Client: The target is a bacterial YgiT-type zinc finger domain-containing protein: MQCPNGCLFPMEERKEEKVFHRNGGEPVIVSGLIIYVCSNCGQESMPLSSARIVENILTERLKPSGKFTAELYEVSSGCKF

The starting nanobody is: QVQLVETGGGLVQPGGSLKLSCAASGSVSGLTSMGWYRQAPGKQRELVATMFLGIGVISEDSVKGRFTISRDNAKNTVYLQMNSLKPEDTAVYYCNARDLGGGDTQYWGQGTQVTVSS

The predicted pose of the binder on its target:
């Protein structure tokens, strides 16, 4: 697969972990997702098969493998005097 | 609600190029994807390319190094650059936007005709 930015290097197939958000902001972790990455500029491309998997996950057509817990850090607050 | 405005279709000779544009307006911040489908006479509508969650996706059958999808975030516009056009690319090209988080809502443009003929 060729880099969409026109780099002269073939894109590398990688298995990546991506975070996607459902309506309402709930995060969903997708591990082992196939993504193509340009080693020269970092541009990503997604094969149709990966896009279909994520589509099915976000529409809840696939059952999750499990759940995990993570710390949430909110960087902001209302100003009080 | 999202409105899609397509431009750039037309008649071109084999081997030529066209660039399609689709500008989105309305409630665009929730969109999961914006991209292009096509429908040739007597065939089902098929995905050509889409910008899915900020990552380009191109159908393997339609591309073979000829089509490129890109987005101008400031204009909420996606582009389909079509090079080395063949008569087989003749179709109505539809802009499509999806909001998967909103119950898989889809929005469609009116379509633009691309005709590749000598």
């Amino acid at each position: 697969m060729q880099c969409p930015n026109g780099c002269l290097f073939p894109m590398e197939e990688r298995k990546e972990e991506k975070v996607f958000h459902r309506n309402g902001g709930e995060p969903v972790i997708v591990s082992g997702l196939i993504i193509y990455v340009c080693s020269n500029c970092g541009q990503e491309s997604m094969p149709l098969s990966s896009a279909r998997i994520v589509e099915n996950i976000l529409t809840e057509r696939l059952k999750p493998s499990g759940k995990f817990t993570a710390e949430l850090y909110e960087v902001s607050s209302g100003c009080k005097f | 609600q999202v409105q899609l405005v397509e431009t750039g279709g037309g008649l071109v000779q084999p081997g030529g190029s066209l660039k399609l544009s689709c500008a989105a307006s309305g409630s665009v911040s929730g969109l999961t994807s914006m991209g292009w489908y096509r429908q040739a006479p007597g065939k089902q509508r098929e995905l050509v390319a889409t910008m899915f969650l900020g990552i380009g996706v191109i159908s393997e059958d339609s591309v073979k190094g000829r089509f490129t999808i890109s987005r101008d975030n400031a204009k909420n516009t996606v582009y389909l650059q079509m090079n080395s056009l063949k008569p087989e690319d003749t179709a109505v090209y539809y802009c499509n936007a999806r909001d998967l988080g909103g119950g898989d809502t889809q929005y469609w443009g009116q379509g633009t005709q691309v005709t590749v003929s000598s």

Consultant: Every structure and effect on binding described here comes from computation, not experiment.

Client: Numbering each chain sequentially, is a binder with isoleucine in place of Phe52, lysine in place of Val57 and glutamate in place of Gly101 better, worse or the same?

Consultant: Far worse, by prediction. Binder Phe52 and Val57, in CDR2, cover a largely nonpolar target patch including Met46, Leu48, Ala51 and Val54. Burying lysine there is probably costly, but the variant has no reliable pose to show it.

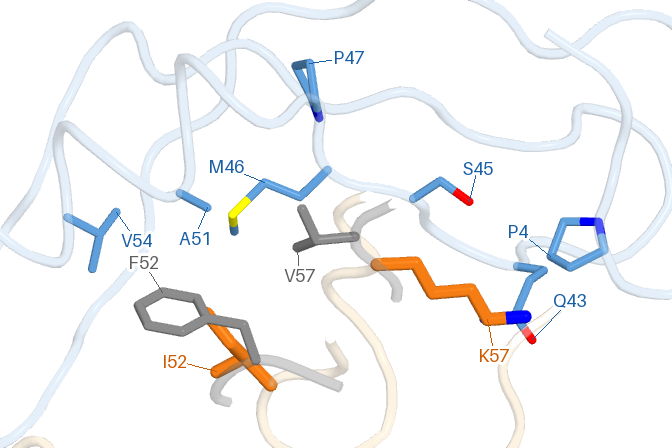
Lysine at 57 and isoleucine at 52 on the earlier pose near target Met46, Ala51 and Val54, with old side chains gray, new ones orange and target residues blue. Each close-up shows one of several predicted models, with close polar atoms joined by dashes; only those that persist from model to model count as bonds in the text.

Client: Do threonine in place of Gly30, glutamine in place of Leu53 and serine in place of Gly102 weaken or strengthen the grip?

Consultant: They strengthen the predicted grip, making this the working design. Gln53 keeps leucine's contact with target Phe20, and its amide adds a hydrogen bond to the backbone of target His21. Binder Thr30 and Ser102 only graze target Asn23, so glutamine is the likeliest contributor, though it isn't isolated.

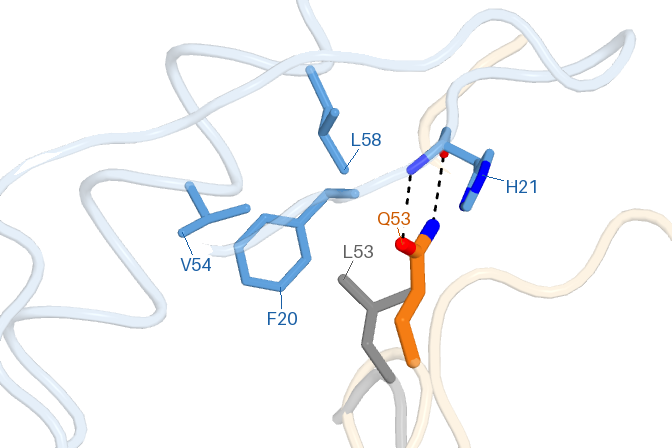
Glutamine in place of Leu53, beside target Phe20 and His21.

Client: Where does a variant with glutamine in place of Val57 and methionine in place of Ile58 stand?

Consultant: Far behind the working design in predicted binding, with no dependable pose. Val57 sits against target Met46, Leu48 and Ala51, while Ile58 pairs its backbone with that of Met46. An amide may be poorly satisfied among those nonpolar side chains.

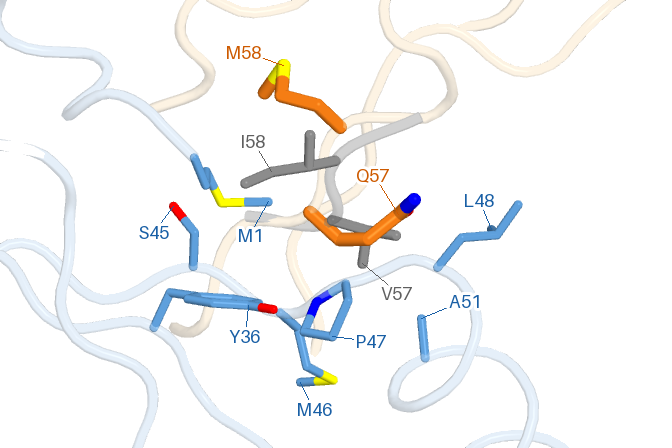
Glutamine at 57 and methionine at 58, near target Met1, Met46 and Leu48.

Client: Briefly: leucine in place of Gln53, leucine in place of Ile55, valine in place of Gly56, and binding?

Consultant: They are predicted to impair it, and the pose is uncertain. Leucine cannot make glutamine's hydrogen bond to target His21, and branched valine might distort the loop where Gly56 bonds to the target's Met46 backbone.

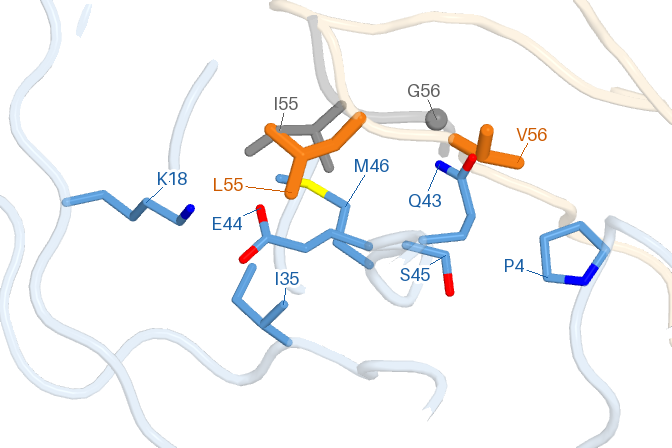
Leucine at 55 and valine at 56, near target Lys18, Ser45 and Met46.

Client: Is leucine in place of Val57, with histidine in place of Leu100, a downgrade?

Consultant: Yes, a large predicted downgrade. Leucine is still nonpolar, so perhaps the space by target Ala51 is tight. But histidine also alters the CDR3 contact with target Glu55 and Thr59, and no trustworthy pose separates the effects.

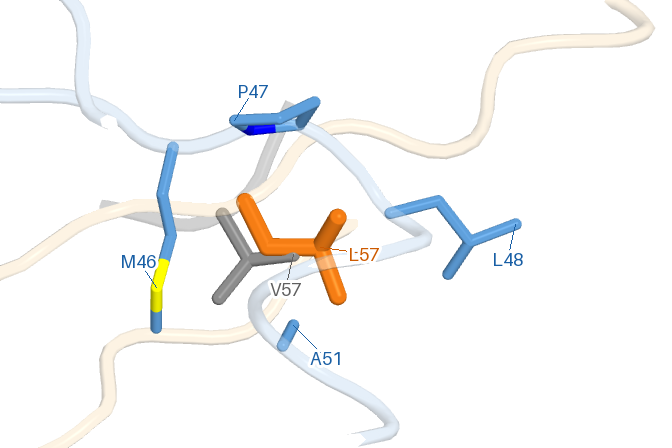
Leucine in place of Val57, beside target Met46, Leu48 and Ala51.

Client: Is phenylalanine in place of Gly56, with tyrosine in place of Val57, better or worse?

Consultant: Far worse, as modelled. Two rings replace small residues lying close against target Met46. Crowding is a reasonable inference, although the variant cannot be placed with confidence.

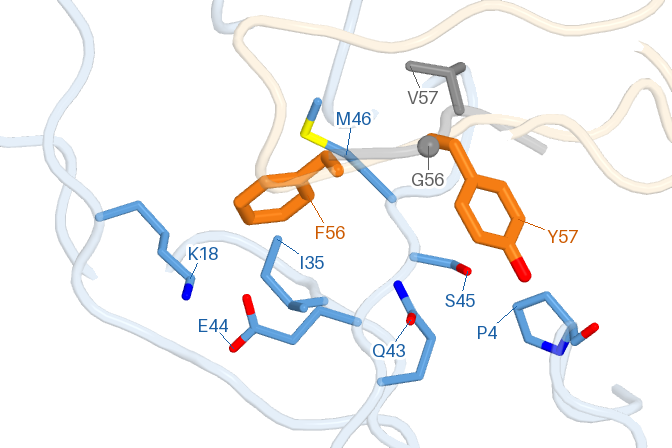
Phenylalanine at 56 and tyrosine at 57, overlaid on the earlier pose near target Glu44, Ser45 and Met46.

Client: What do arginine in place of Phe52 and asparagine in place of Gly101 do to the grip?

Consultant: They weaken it greatly in the prediction, leaving no clear pose. Gly101 hardly meets the target, whereas Phe52 lies among target Phe20, Met46, Val54 and Leu58. That greasy surface probably disfavors a charge, even with target Glu55 nearby.

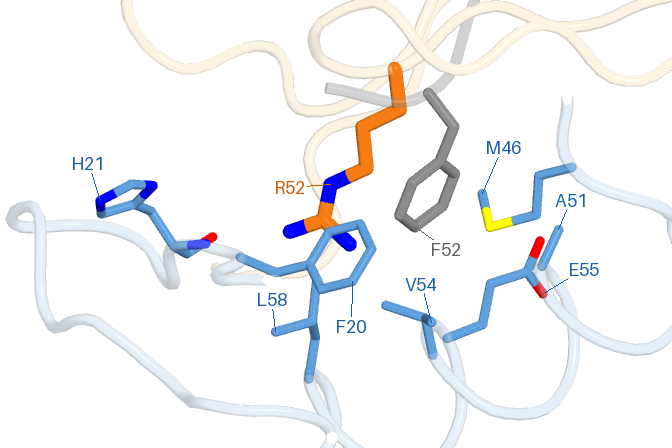
Arginine in place of Phe52, on the earlier pose near target Val54, Glu55 and Leu58.

Client: Where do glycine in place of Phe52 and asparagine in place of Ser102 leave the binder?

Consultant: Far behind in computed binding, with its position unresolved. Ser102 only brushes target Asn23, so the likelier cause is that glycine leaves nothing to cover the nonpolar patch beneath the ring.

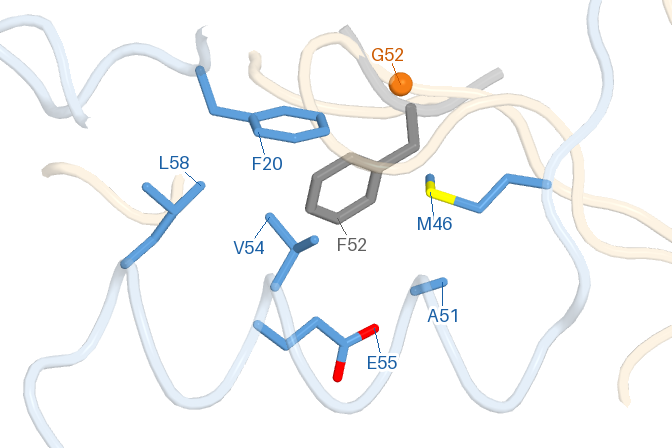
Glycine in place of Phe52, on the earlier pose near target Phe20, Met46 and Val54.

Client: Histidine in place of Ile55 and arginine in place of Leu100: the effect on binding?

Consultant: A severe predicted impairment. Ile55 rests on target Lys18, Phe20, Ser45 and Met46, and Leu100 on the target helix at Glu55 and Thr59. More polar side chains may pack poorly at both sites, but there is no reliable pose to inspect.

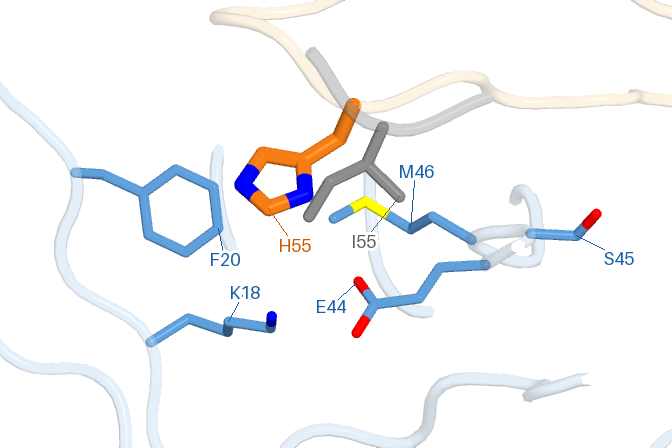
Histidine in place of Ile55, near target Lys18, Phe20 and Met46.

Client: Should leucine in place of Phe52, with asparagine in place of Gln53, count as a downgrade?

Consultant: Yes, a predicted downgrade. Leu52 still covers target Met46 and Val54 and adds Ala51, but loses Phe20, Glu55 and Leu58. Asn53, one carbon shorter than glutamine, loses the hydrogen bond to target His21, apparently for lack of reach.

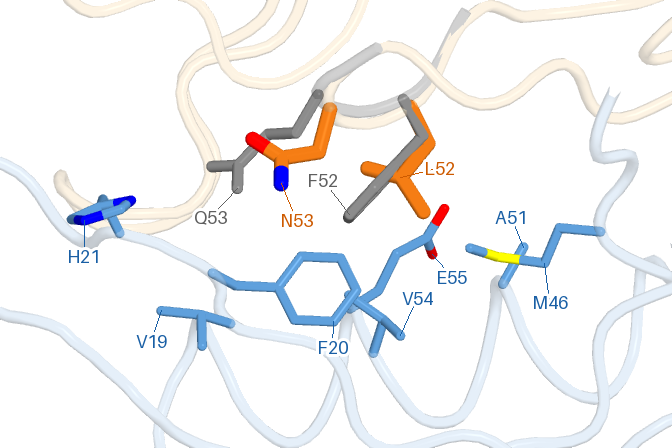
Leucine at 52 and asparagine at 53, near target Phe20, His21 and Met46.

Client: Is proline in place of Gly56, with tyrosine in place of Ile58, better, worse or the same?

Consultant: Better, by prediction, and both join the working design. Pro56 keeps the backbone hydrogen bond to target Met46 and may stiffen the loop in a useful shape. Tyr58 lacks isoleucine's backbone bond to that residue, but extends the packing from target Met1 and Ser45 onto Pro4. Either replacement could supply the gain.

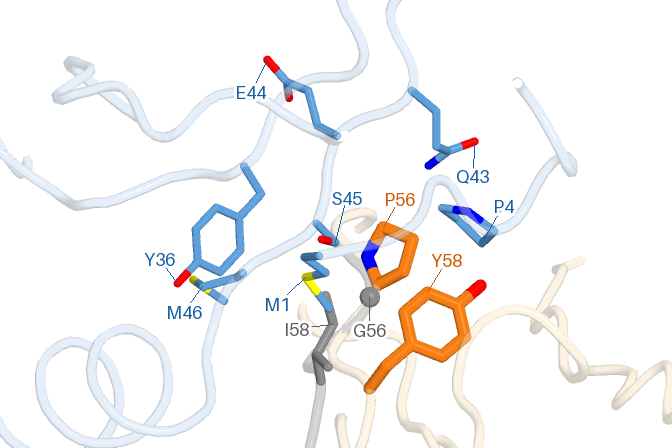
Proline at 56 and tyrosine at 58, near target Met1, Pro4, Ser45 and Met46.

Client: Do threonine in place of Ile55, tyrosine in place of Gly101 and lysine in place of Ser102 tighten or loosen the grip?

Consultant: They loosen the modelled grip. Tyr101 gains a hydrogen bond to target His21 and new packing, but Thr55 retains only target Met46, and Lys102 finds no steady partner. Binder Asp99 also loses its bond to target Asn23. The losses seem to outweigh the additions.

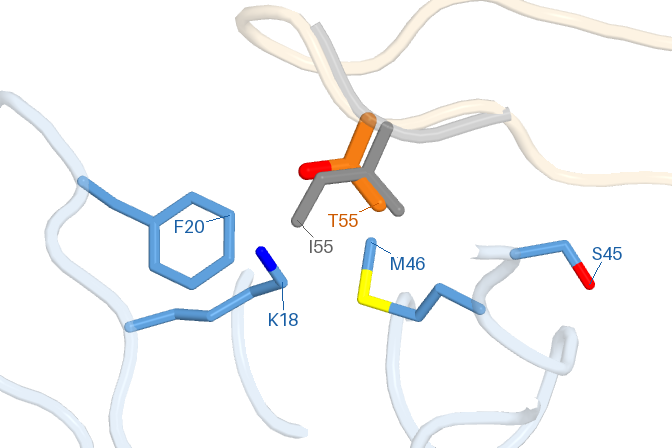
Threonine in place of Ile55, near target Lys18, Phe20 and Met46.

Client: Where does leucine in place of Phe52, with glycine in place of Ile55, stand?

Consultant: Far behind the working design, as predicted. Leu52 touches only target Met46, and Gly55 trades isoleucine's packing for a backbone bond to target Gln43. The binder shifts, its Val57 taking over backbone pairing from Pro56, which suggests that Ile55 helps hold the loop in register.

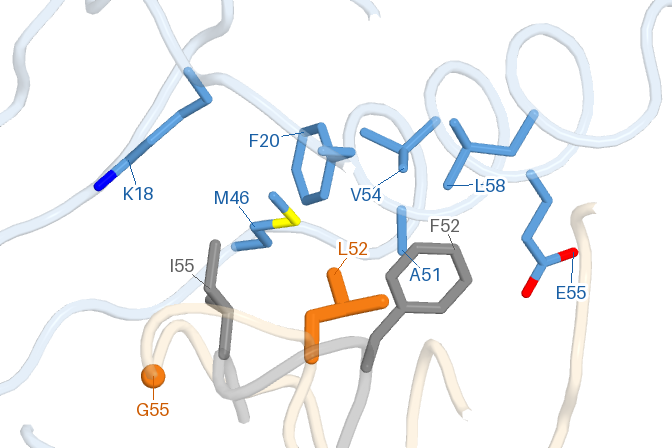
Leucine at 52 and glycine at 55, near target Lys18, Phe20 and Met46.

Client: Briefly: glutamine in place of Arg98, tryptophan in place of Leu100 and glutamine in place of Gly101?

Consultant: Expected binding is impaired. Neutral Gln98 gives up the salt bridge to target Glu55, and Trp100 leaves the target helix for Arg22 and Asn23. A hydrogen bond from Gln101 to target Asn23 and a salt bridge from binder Asp104 to target Arg61 apparently don't compensate.

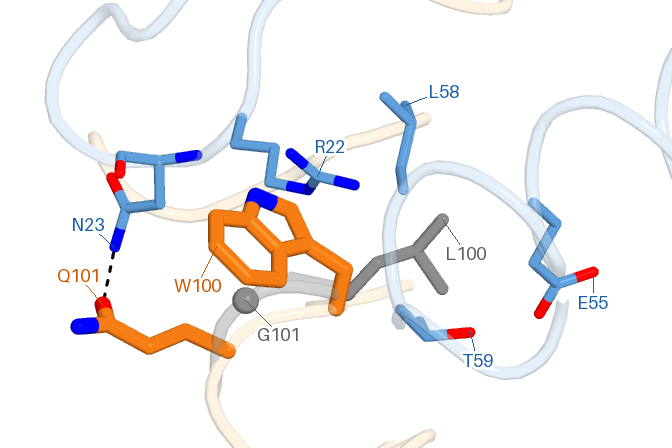
Tryptophan at 100 and glutamine at 101, near target Arg22, Asn23 and Glu55.

Client: Is methionine in place of Val57, with phenylalanine in place of Leu100, a step down?

Consultant: Yes, a steep one in the prediction, without a settled pose. Both stay hydrophobic but grow, so shape may matter where Val57 meets target Ala51, where Leu100 meets target Leu58, or both.

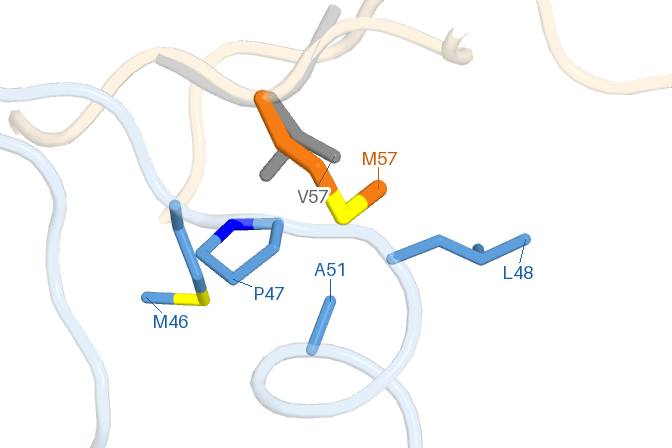
Methionine in place of Val57, beside target Met46, Leu48 and Ala51.

Client: Is leucine in place of Phe52, with proline in place of Ser102, better, worse or the same?

Consultant: About the same in predicted binding, so the working design stays. Leu52 packs against target Phe20, Ala51 and Val54, Pro102 reaches target Glu60, and binder Leu100 gains a backbone bond to target Asn23. The aromatic ring appears dispensable here.

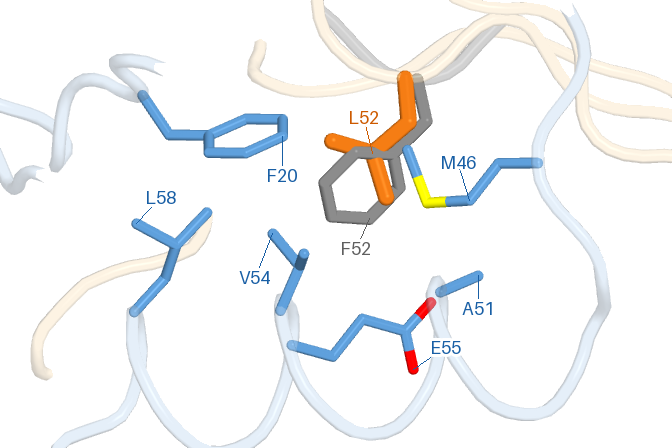
Leucine in place of Phe52, near target Phe20, Ala51 and Val54.

Client: Do aspartate in place of Thr32 and leucine in place of Phe52 weaken or strengthen the grip?

Consultant: They strengthen it, as computed, and both are carried forward. Leu52 sits on target Met46, Ala51 and Val54, a smaller footprint than the ring's. Asp32, in CDR1, skims target His21, Asn23 and Leu58, where threonine skimmed only Leu58. These contacts don't explain the gain.

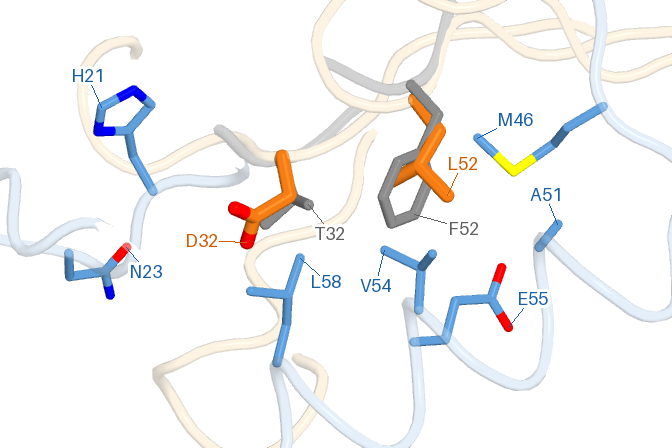
Aspartate at 32 and leucine at 52, near target His21, Asn23, Met46 and Val54.

Client: Where does asparagine in place of Gln53, with arginine in place of Asp99, stand?

Consultant: Far behind, by prediction. Asn53 keeps target Phe20 but loses the His21 hydrogen bond, while Arg99 merely leans on target Asn23, to which aspartate was bonded. A new bond there from binder Ser102 seems insufficient.

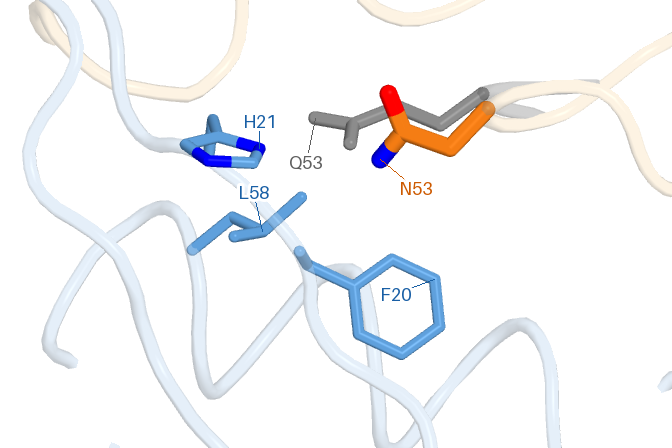
Asparagine in place of Gln53, near target Phe20, His21 and Leu58.

Client: Is leucine in place of Gln53, with arginine in place of Asp99, a downgrade?

Consultant: Yes, a predicted downgrade. Leu53 packs against target Phe20 and Leu58, perhaps softening the loss compared with asparagine. But the hydrogen bonds to target His21 and Asn23 disappear, and binder Leu52 and Ile55 lose some packing.

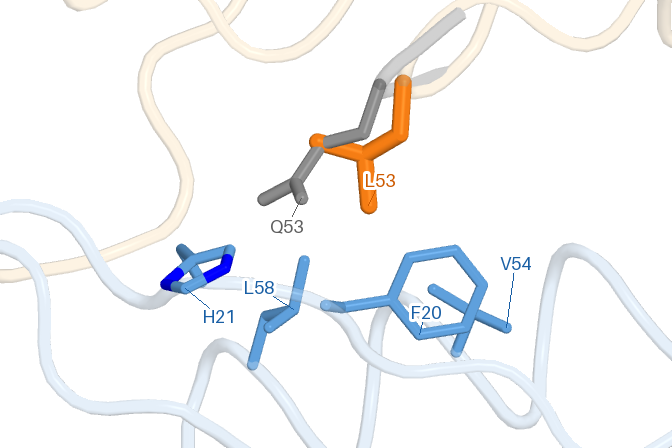
Leucine in place of Gln53, near target Phe20, His21 and Leu58.

Client: Which design is best overall?

Consultant: The one carrying Thr30, Asp32, Leu52, Gln53, Pro56, Tyr58 and Ser102. Its predicted binding is far better than the start's, with moderate confidence in the interface. Its sequence is: QVQLVETGGGLVQPGGSLKLSCAASGSVSTLDSMGWYRQAPGKQRELVATMLQGIPVYSEDSVKGRFTISRDNAKNTVYLQMNSLKPEDTAVYYCNARDLGSGDTQYWGQGTQVTVSS

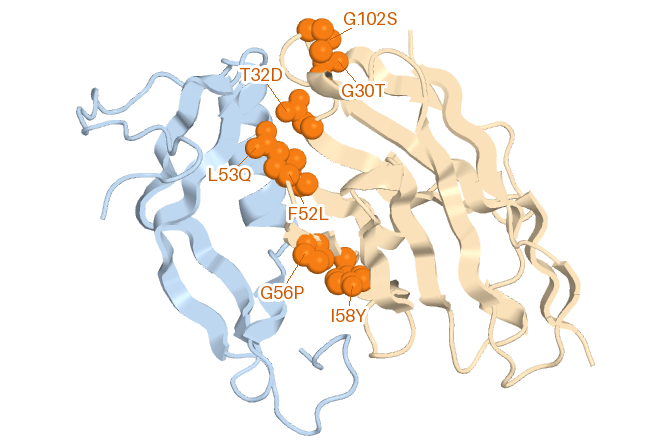
The whole final complex, with the target pale blue, the binder pale orange and side chains differing from the start as orange spheres.

Client: What does this target want from a binder?

Consultant: The predictions favor a closely fitting, mostly nonpolar CDR2 around target Met46: leucine or phenylalanine at 52, isoleucine at 55 and valine at 57, with Pro56 keeping the backbone bond and Tyr58 reaching target Pro4. At 53 they favor glutamine, long enough to bond to the target's His21 backbone. In CDR3 they favor Arg98 opposite target Glu55, Asp99 bonded to target Asn23, and Leu100 on the helix.

They disfavor charge or glycine at 52, polar or tiny residues at 55, and larger or more polar ones at 57 and 100. Extra contacts from 101 don't make up for losses at these positions. Since the replacements come in groups, each single-position preference remains an inference.